Biochemist: The target is a phosphotyrosine protein phosphatase I domain-containing protein from Pseudomonadota: MTDSRIYNVLFLCTGNSARSIMAEALMNHWGGGQFRAFSAGSQPTGTVNPFALKQLREARLPTGGYRSKSWDEFAGAGAPVMDFVFTVCDNAANEVCPVWPGQPMTAHWGVEDPAAFLGSEADKDRAFFRAFETLQRRIQLLLSLPIASLDSMALQTQVDEIGKA

The starting nanobody, numbered sequentially, is: EVQLVESGGGLVQPGGSLTLSCAASGSTFGINIMAWYRQAPGKKRELVAGINSSGLTNYADSVKGRFTISRDNAKNSVYLQMNSLRAEDTAVYYCAVFSISSGGPDHWGQGTLVTVSS

The two are predicted to dock like this:
């Protein structure tokens, strides 16, 4: 039995310029009207990485509206209450984050930093594609779970296992 | 600032049909999810249907097979086709929009009343 609500999902990465942006875009697409995605960072760069935008365009996903922003936007009383918070880079997993309203389920879905790859534009394109594909696989696995039916311990276990995929 | 205007509500007999419309205007850049909620007297507001900018939809179990949500991205408008209406569908129906990357408050219409009665 599916709960008739919109779930809020926050993807975190230190700079909020690449991996977390791609995760946000993927969830906004695959989650349909059931999931509302957000992204943020502890030390936002202020700009979305051009290779992340290129990857979204190649995947035929919308690129407008994404911005690099502080996780403080999501910690205040007026912010959306999150159901899930995922860290998508290792640095974010080790950072002291705000207390999130509503005590969301958290998990680490770390992905290798595609912006750290040295080499040609083609090498960077491949690195961003690999990160994008990992995030897509994980998001699709989450969406396949009977989220409304699983108890919280079972759901947490499944969500943690997805972070290894 | 986003402004939402609902229309199409009214009185209809059981088994009848209505189409609700909602147009968004103002600062509409980045709107991702457009949704319909409803609130019957004495009850909590509940999600009826949602649709994202890619056209993927979700529905409350109580309306599946009877209601269809659609949107026109060029007009920033969302529609709810309600068929096989029942007395239990009587409520004020609200349009809502949710923007990409927004940490701010959600945007809601003022509502349109749908009454299903013989």
């Amino acid at each position: 039995m599916t709960d008739s609500r919109i779930y809020n999902v926050l993807f975190l990465c230190t700079g909020n310029s690449a991996r977390s942006i791609m995760a946000e875009a993927l969830m906004n697409h695959w989650g349909g009207g059931q999931f509302r995605a957000f992204s943020a960072g502890s030390q936002p760069t202020g700009t979305v990485n051009p290779f992340a935008l290129k990857q979204l365009r190649e995947a035929r996903l919308p690129t407008g509206g994404y911005r690099s922003k502080s996780w403080d936007e999501f910690a205040g009383a007026g912010a959306p209450v999150m159901d899930f918070v995922f860290t998508v880079c290792d640095n974010a997993a080790n950072e002291v984050c705000p207390v999130w309203p509503g005590q969301p389920m958290t998990a680490h879905w770390g992905v290798e930093d595609p912006a750290a790859f040295l080499g040609s534009e083609a090498d960077k394109d491949r690195a961003f594609f690999r990160a994008f594909e990992t995030l897509q696989r994980r998001i699709q696995l989450l969406l396949s779970l009977p989220i409304a039916s699983l108890d919280s311990m079972a759901l947490q276990t499944q969500v943690d296992e997805i972070g290894k995929a | 600032e986003v402004q939402l205007v609902e229309s199409g509500g009214g009185l209809v007999q059981p088994g009848g049909s209505l189409t609700l419309s909602c147009a968004a205007s103002g600062s509409t850049f980045g709107i991702n999810i457009m949704a319909w909620y409803r609130q019957a007297p004495g009850k909590k507001r509940e999600l009826v249907a949602g649709i994202n900018s890619s056209g993927l939809t979700n529905y409350a179990d109580s309306v599946k097979g009877r209601f269809t949500i659609s949107r026109d991205n060029a007009k920033n408008s969302v529609y709810l086709q309600m068929n096989s209406l029942r007395a239990e569908d009587t409520a004020v129906y609200y349009c809502a929009v949710f923007s990409i990357s927004s940490g701010g408050p959600d945007h809601w219409g003022q509502g349109t009343l749908v009454t299903v009665s013989s």

Structural biologist: All structures and effects on binding here are a prediction model's presumably reasonable guesses, not measurements.

Biochemist: The first mutant pairs N32H in CDR1 with N52S in CDR2. Our N32 hydrogen-bonds to target N28, and our N52 to the backbone of target N28 and H29. Does the pair affect binding at all?

Structural biologist: Yes, predicted binding is far weaker, with no reliable pose. Lost hydrogen bonds could explain it, but neither substitution can be blamed individually.

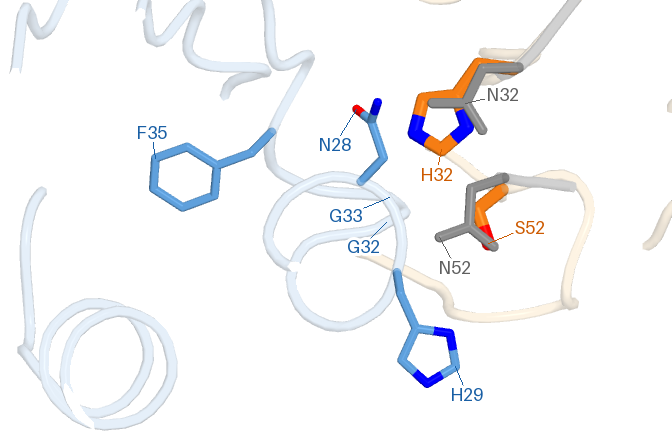
N32H and N52S, with old side chains gray, new ones orange, and target residues including N28 and H29 blue. Here and below, any dashes link polar atoms that lie close in one sampled model; the discussion ignores those that don't recur across predictions.

Biochemist: Our N52 also rests against target G32. Would N52L alone improve on the starting design?

Structural biologist: No, it's a large predicted setback, leaving the placement uncertain. Leucine's side chain cannot hydrogen-bond, so it probably leaves those target backbone groups unsatisfied.

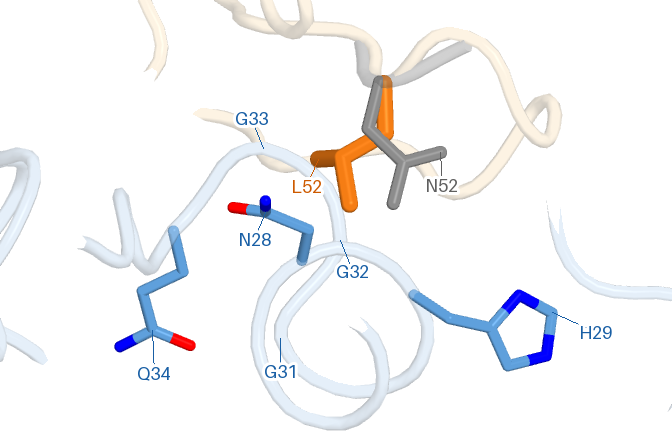
N52L overlaid on the earlier pose, near target N28, H29 and G32.

Biochemist: Our A35, in CDR1, grazes target I6. How would A35L change the interaction?

Structural biologist: It would weaken it sharply in the prediction, and no convincing complex emerges. There may be no room for leucine.

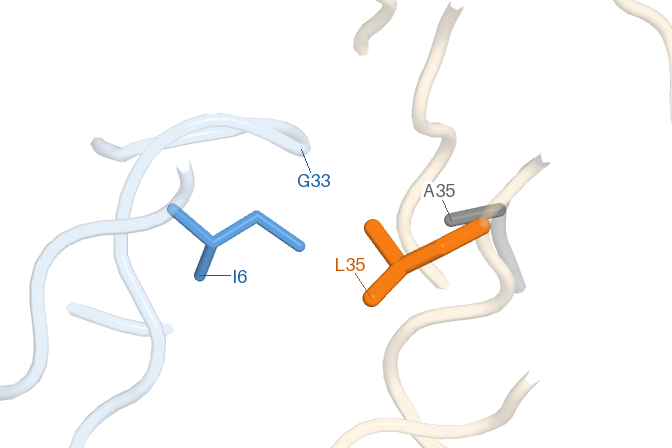
A35L overlaid on the earlier pose, near target I6 and G33.

Biochemist: Our T57 in CDR2 has no steady contact, while G103 in CDR3 skims target residues including F74 and P80. Does T57Y with G103W do anything to binding?

Structural biologist: Yes, it greatly weakens modelled binding, and the pose is unresolved. Either bulky ring might clash, or CDR3 might need glycine's flexibility.

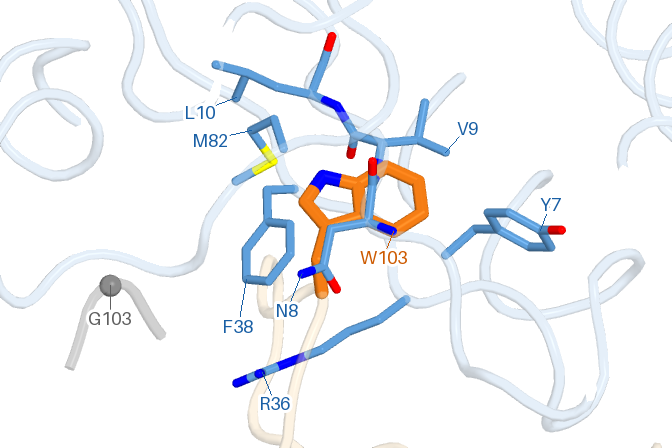
G103W overlaid on the earlier pose, near target N8, R36 and F38.

Biochemist: Our S54, in CDR2, hydrogen-bonds to H29 on a target helix. Would switching to S54V improve our hit?

Structural biologist: No, expect a major setback, with no dependable pose. Valine removes the hydroxyl and adds branching, either of which could disrupt that contact.

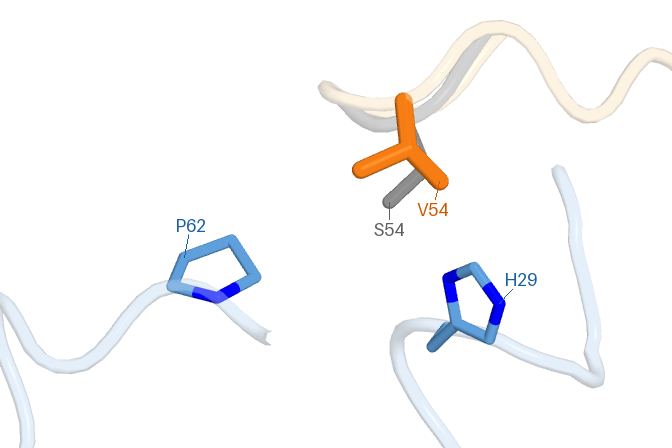
S54V overlaid on the earlier pose, near target H29 and P62.

Biochemist: Back to our N52 and its bonds to the target backbone. How would N52D change things?

Structural biologist: Computed binding is much weaker, and the placement unclear. Aspartate keeps the shape but cannot donate hydrogen bonds to backbone carbonyls. Alongside leucine and the serine-containing pair, this suggests that both the amide's chemistry and its reach matter.

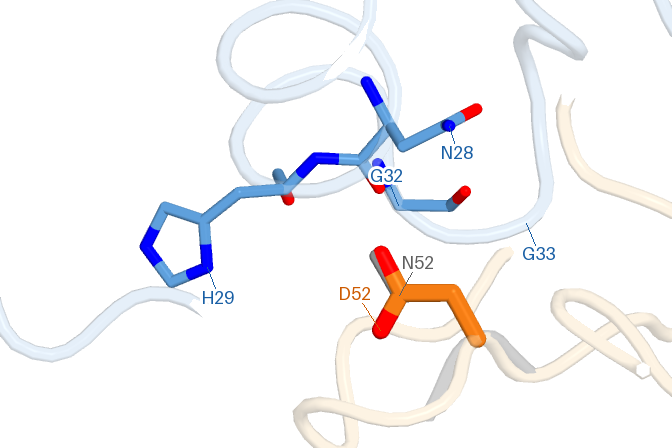
N52D overlaid on the earlier pose, near target N28, H29 and G32.

Biochemist: Our N58, in CDR2, lies against target G33 and Q34, hydrogen-bonding to the latter's backbone. Does N58Y make any difference?

Structural biologist: Yes, predicted binding drops steeply, without a trustworthy pose. Tyrosine is probably too long to reproduce that bond.

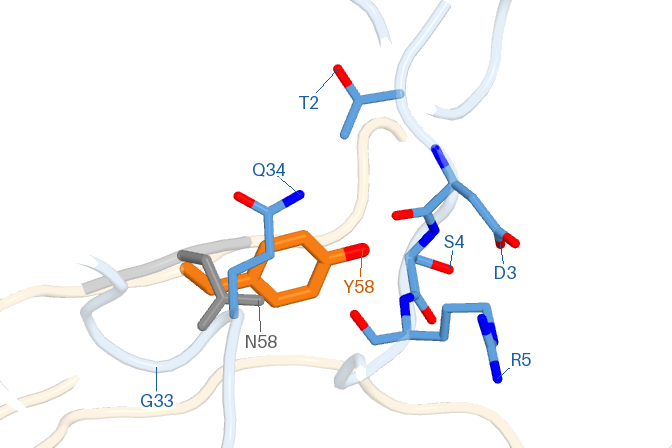
N58Y overlaid on the earlier pose, near target R5, G33 and Q34.

Biochemist: Nearby, our L56 contacts target W30 and G32 and shares a backbone hydrogen bond with G33. Would L56I be an upgrade?

Structural biologist: Yes, a predicted improvement, making it the current lead. I56 touches target H29 as well as W30 and G32, though its G33 bond isn't evident here. Our L47 gains a hydrogen bond to target S4, and our N58 one to target G33. Isoleucine's branching near the backbone may seat CDR2 better.

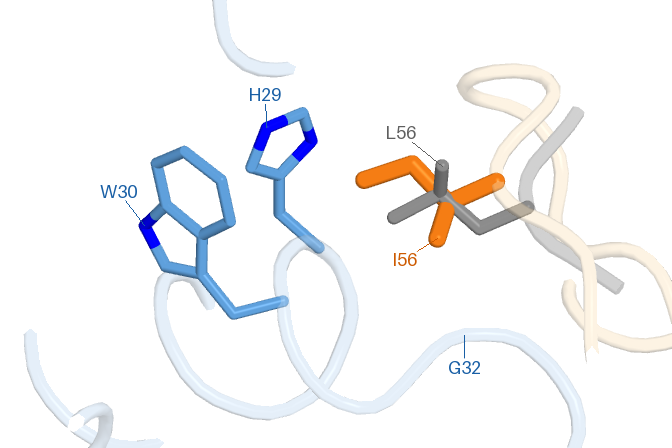
L56I beside target H29, W30 and G32.

Biochemist: Our F29, in CDR1, sits against target G64 and G65. How would F29W alter the interaction?

Structural biologist: Hardly at all in the prediction, so we keep F29. Tryptophan retains only target G65, and our I100 loses target Y66. The larger ring apparently adds nothing useful.

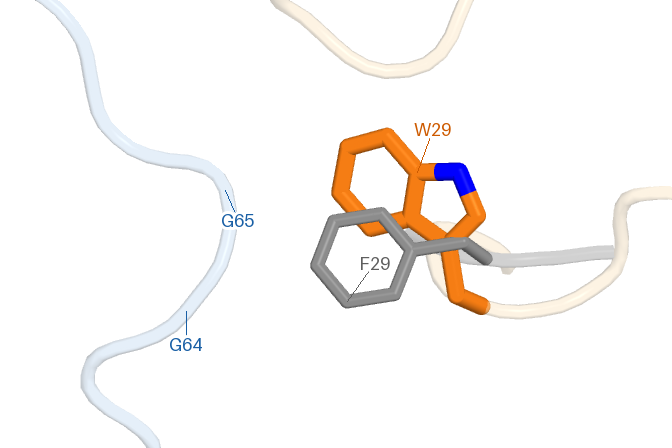
F29W beside target G64 and G65.

Biochemist: Our N58 now bonds to the backbone of both target G33 and Q34. Does N58D affect binding?

Structural biologist: Yes, modelled binding is far weaker, with no settled pose. Like tyrosine, aspartate lacks the amide that seems to suit this loop.

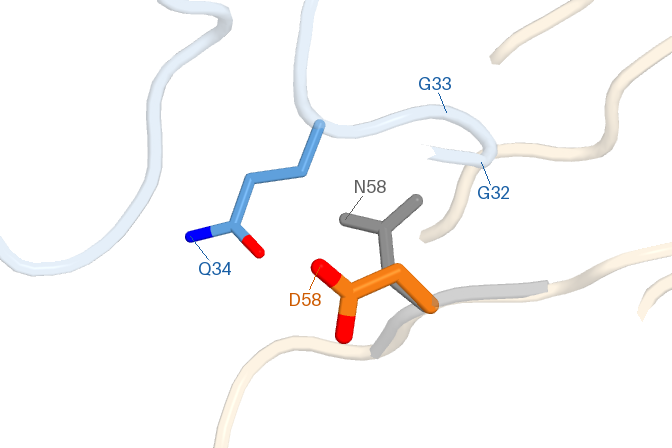
N58D overlaid on the earlier pose, near target G32, G33 and Q34.

Biochemist: Our G50, in CDR2, just brushes target G33. Would G50K beat the current lead?

Structural biologist: No, it's a severe predicted setback, and no credible arrangement appears. Lysine probably cannot fit where the two backbones approach.

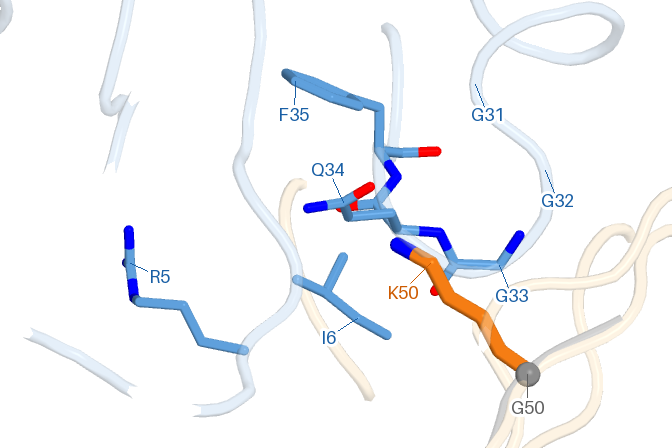
G50K overlaid on the earlier pose, near target I6, G33 and Q34.

Biochemist: Our S101, in CDR3, hydrogen-bonds to target E24 through both backbone and side chain. How would S101G change the interaction?

Structural biologist: It is predicted to strengthen it, and we carry it forward. Glycine only grazes target E24, A37 and F38, so contacts don't explain the gain. Perhaps the loop adopts a less strained shape.

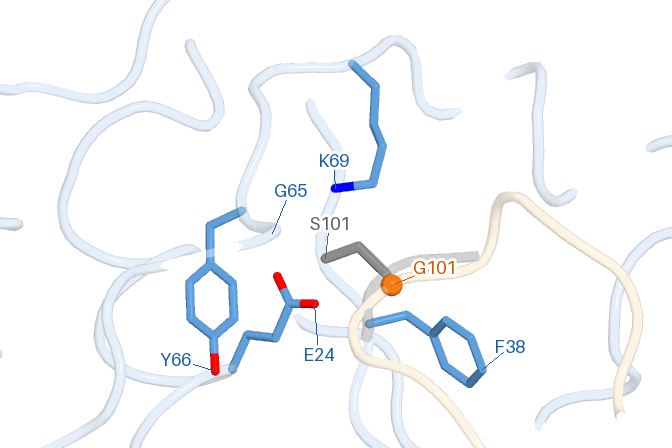
S101G near target E24, F38 and Y66.

Biochemist: Our P105, also in CDR3, has no consistent target contact. Does P105K do anything?

Structural biologist: Yes, it strengthens computed binding and joins the current lead. Lysine scarcely reaches target R36, but our S99 backbone now bonds to that arginine and our I100 leans against it. Our N52 adds a bond to target G32, while contacts with target G64 and Y66 lapse. Removing proline may let CDR3 settle differently.

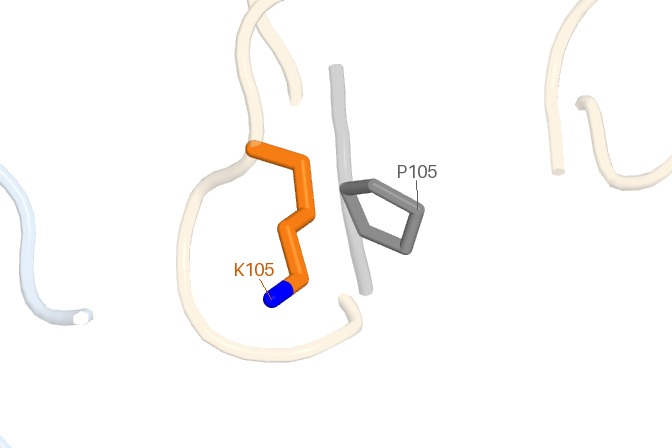
P105K, with no target residue close enough to draw.

Biochemist: By now our N32 only skims target N28, F35 and R36, and our T57 still has no steady partner. Would N32G with T57A improve our hit?

Structural biologist: Yes, the prediction improves, and both are kept. Neither new residue makes a stable contact, so the interface offers no direct explanation, and I can't credit either separately.

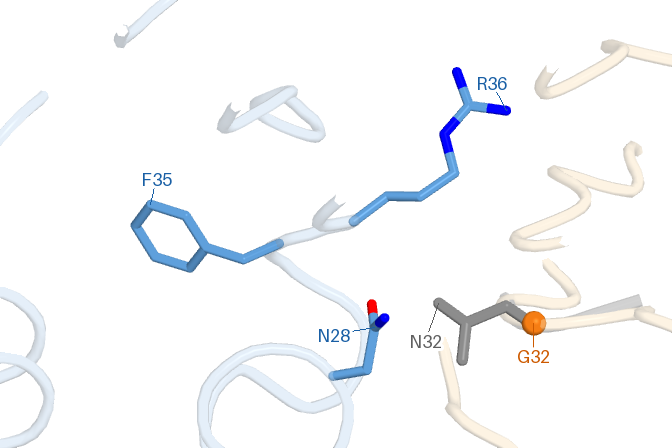
N32G near target N28, F35 and R36.

Biochemist: Our K105 now hydrogen-bonds through its backbone to target R36. How would K105W change the interaction?

Structural biologist: Predicted binding is about the same, so lysine stays. Tryptophan preserves the backbone bond, suggesting that the earlier gain owes more to losing proline than to adding charge.

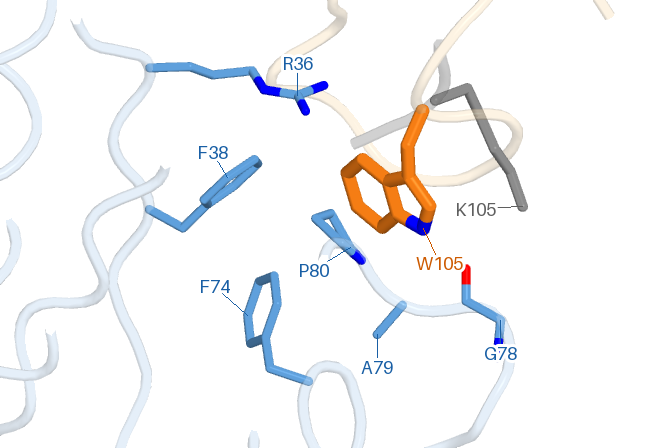
K105W near target R36, F38 and P80.

Biochemist: Which design comes out best overall?

Structural biologist: The one carrying N32G, L56I, T57A, S101G and P105K, predicted to be far better than the start, with a confidently modelled interface: EVQLVESGGGLVQPGGSLTLSCAASGSTFGIGIMAWYRQAPGKKRELVAGINSSGIANYADSVKGRFTISRDNAKNSVYLQMNSLRAEDTAVYYCAVFSIGSGGKDHWGQGTLVTVSS

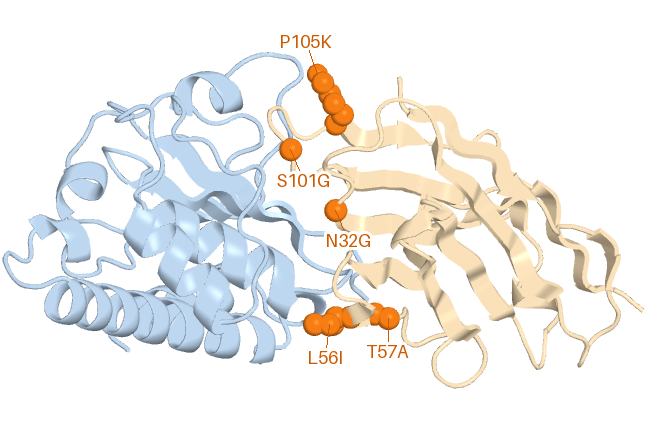
The final complex, with target pale blue, binder pale orange and substituted side chains as orange spheres.

Biochemist: What does this target want from a binder?

Structural biologist: The predictions favor a close-fitting CDR2 with compact, neutral polar groups along target residues 28 to 34. That means asparagines at binder positions 52 and 58 for the target backbone, serine at 54 for target H29, and isoleucine at 56 for packing.

They also favor enclosing target I6 and R36. Our hydrophobic I33, L47 and F98 cover I6, while R36 receives a salt bridge from our D106, packing from I100, and backbone bonds from S99 and K105. Of these, only position 105 is probed by substitution. Glycine at 101 and lysine or tryptophan at 105 seem to suit CDR3.

The predictions argue against replacing those two asparagines or the serine, putting bulk at binder positions 35 or 50, or adding large aromatics at 57 and 103 together.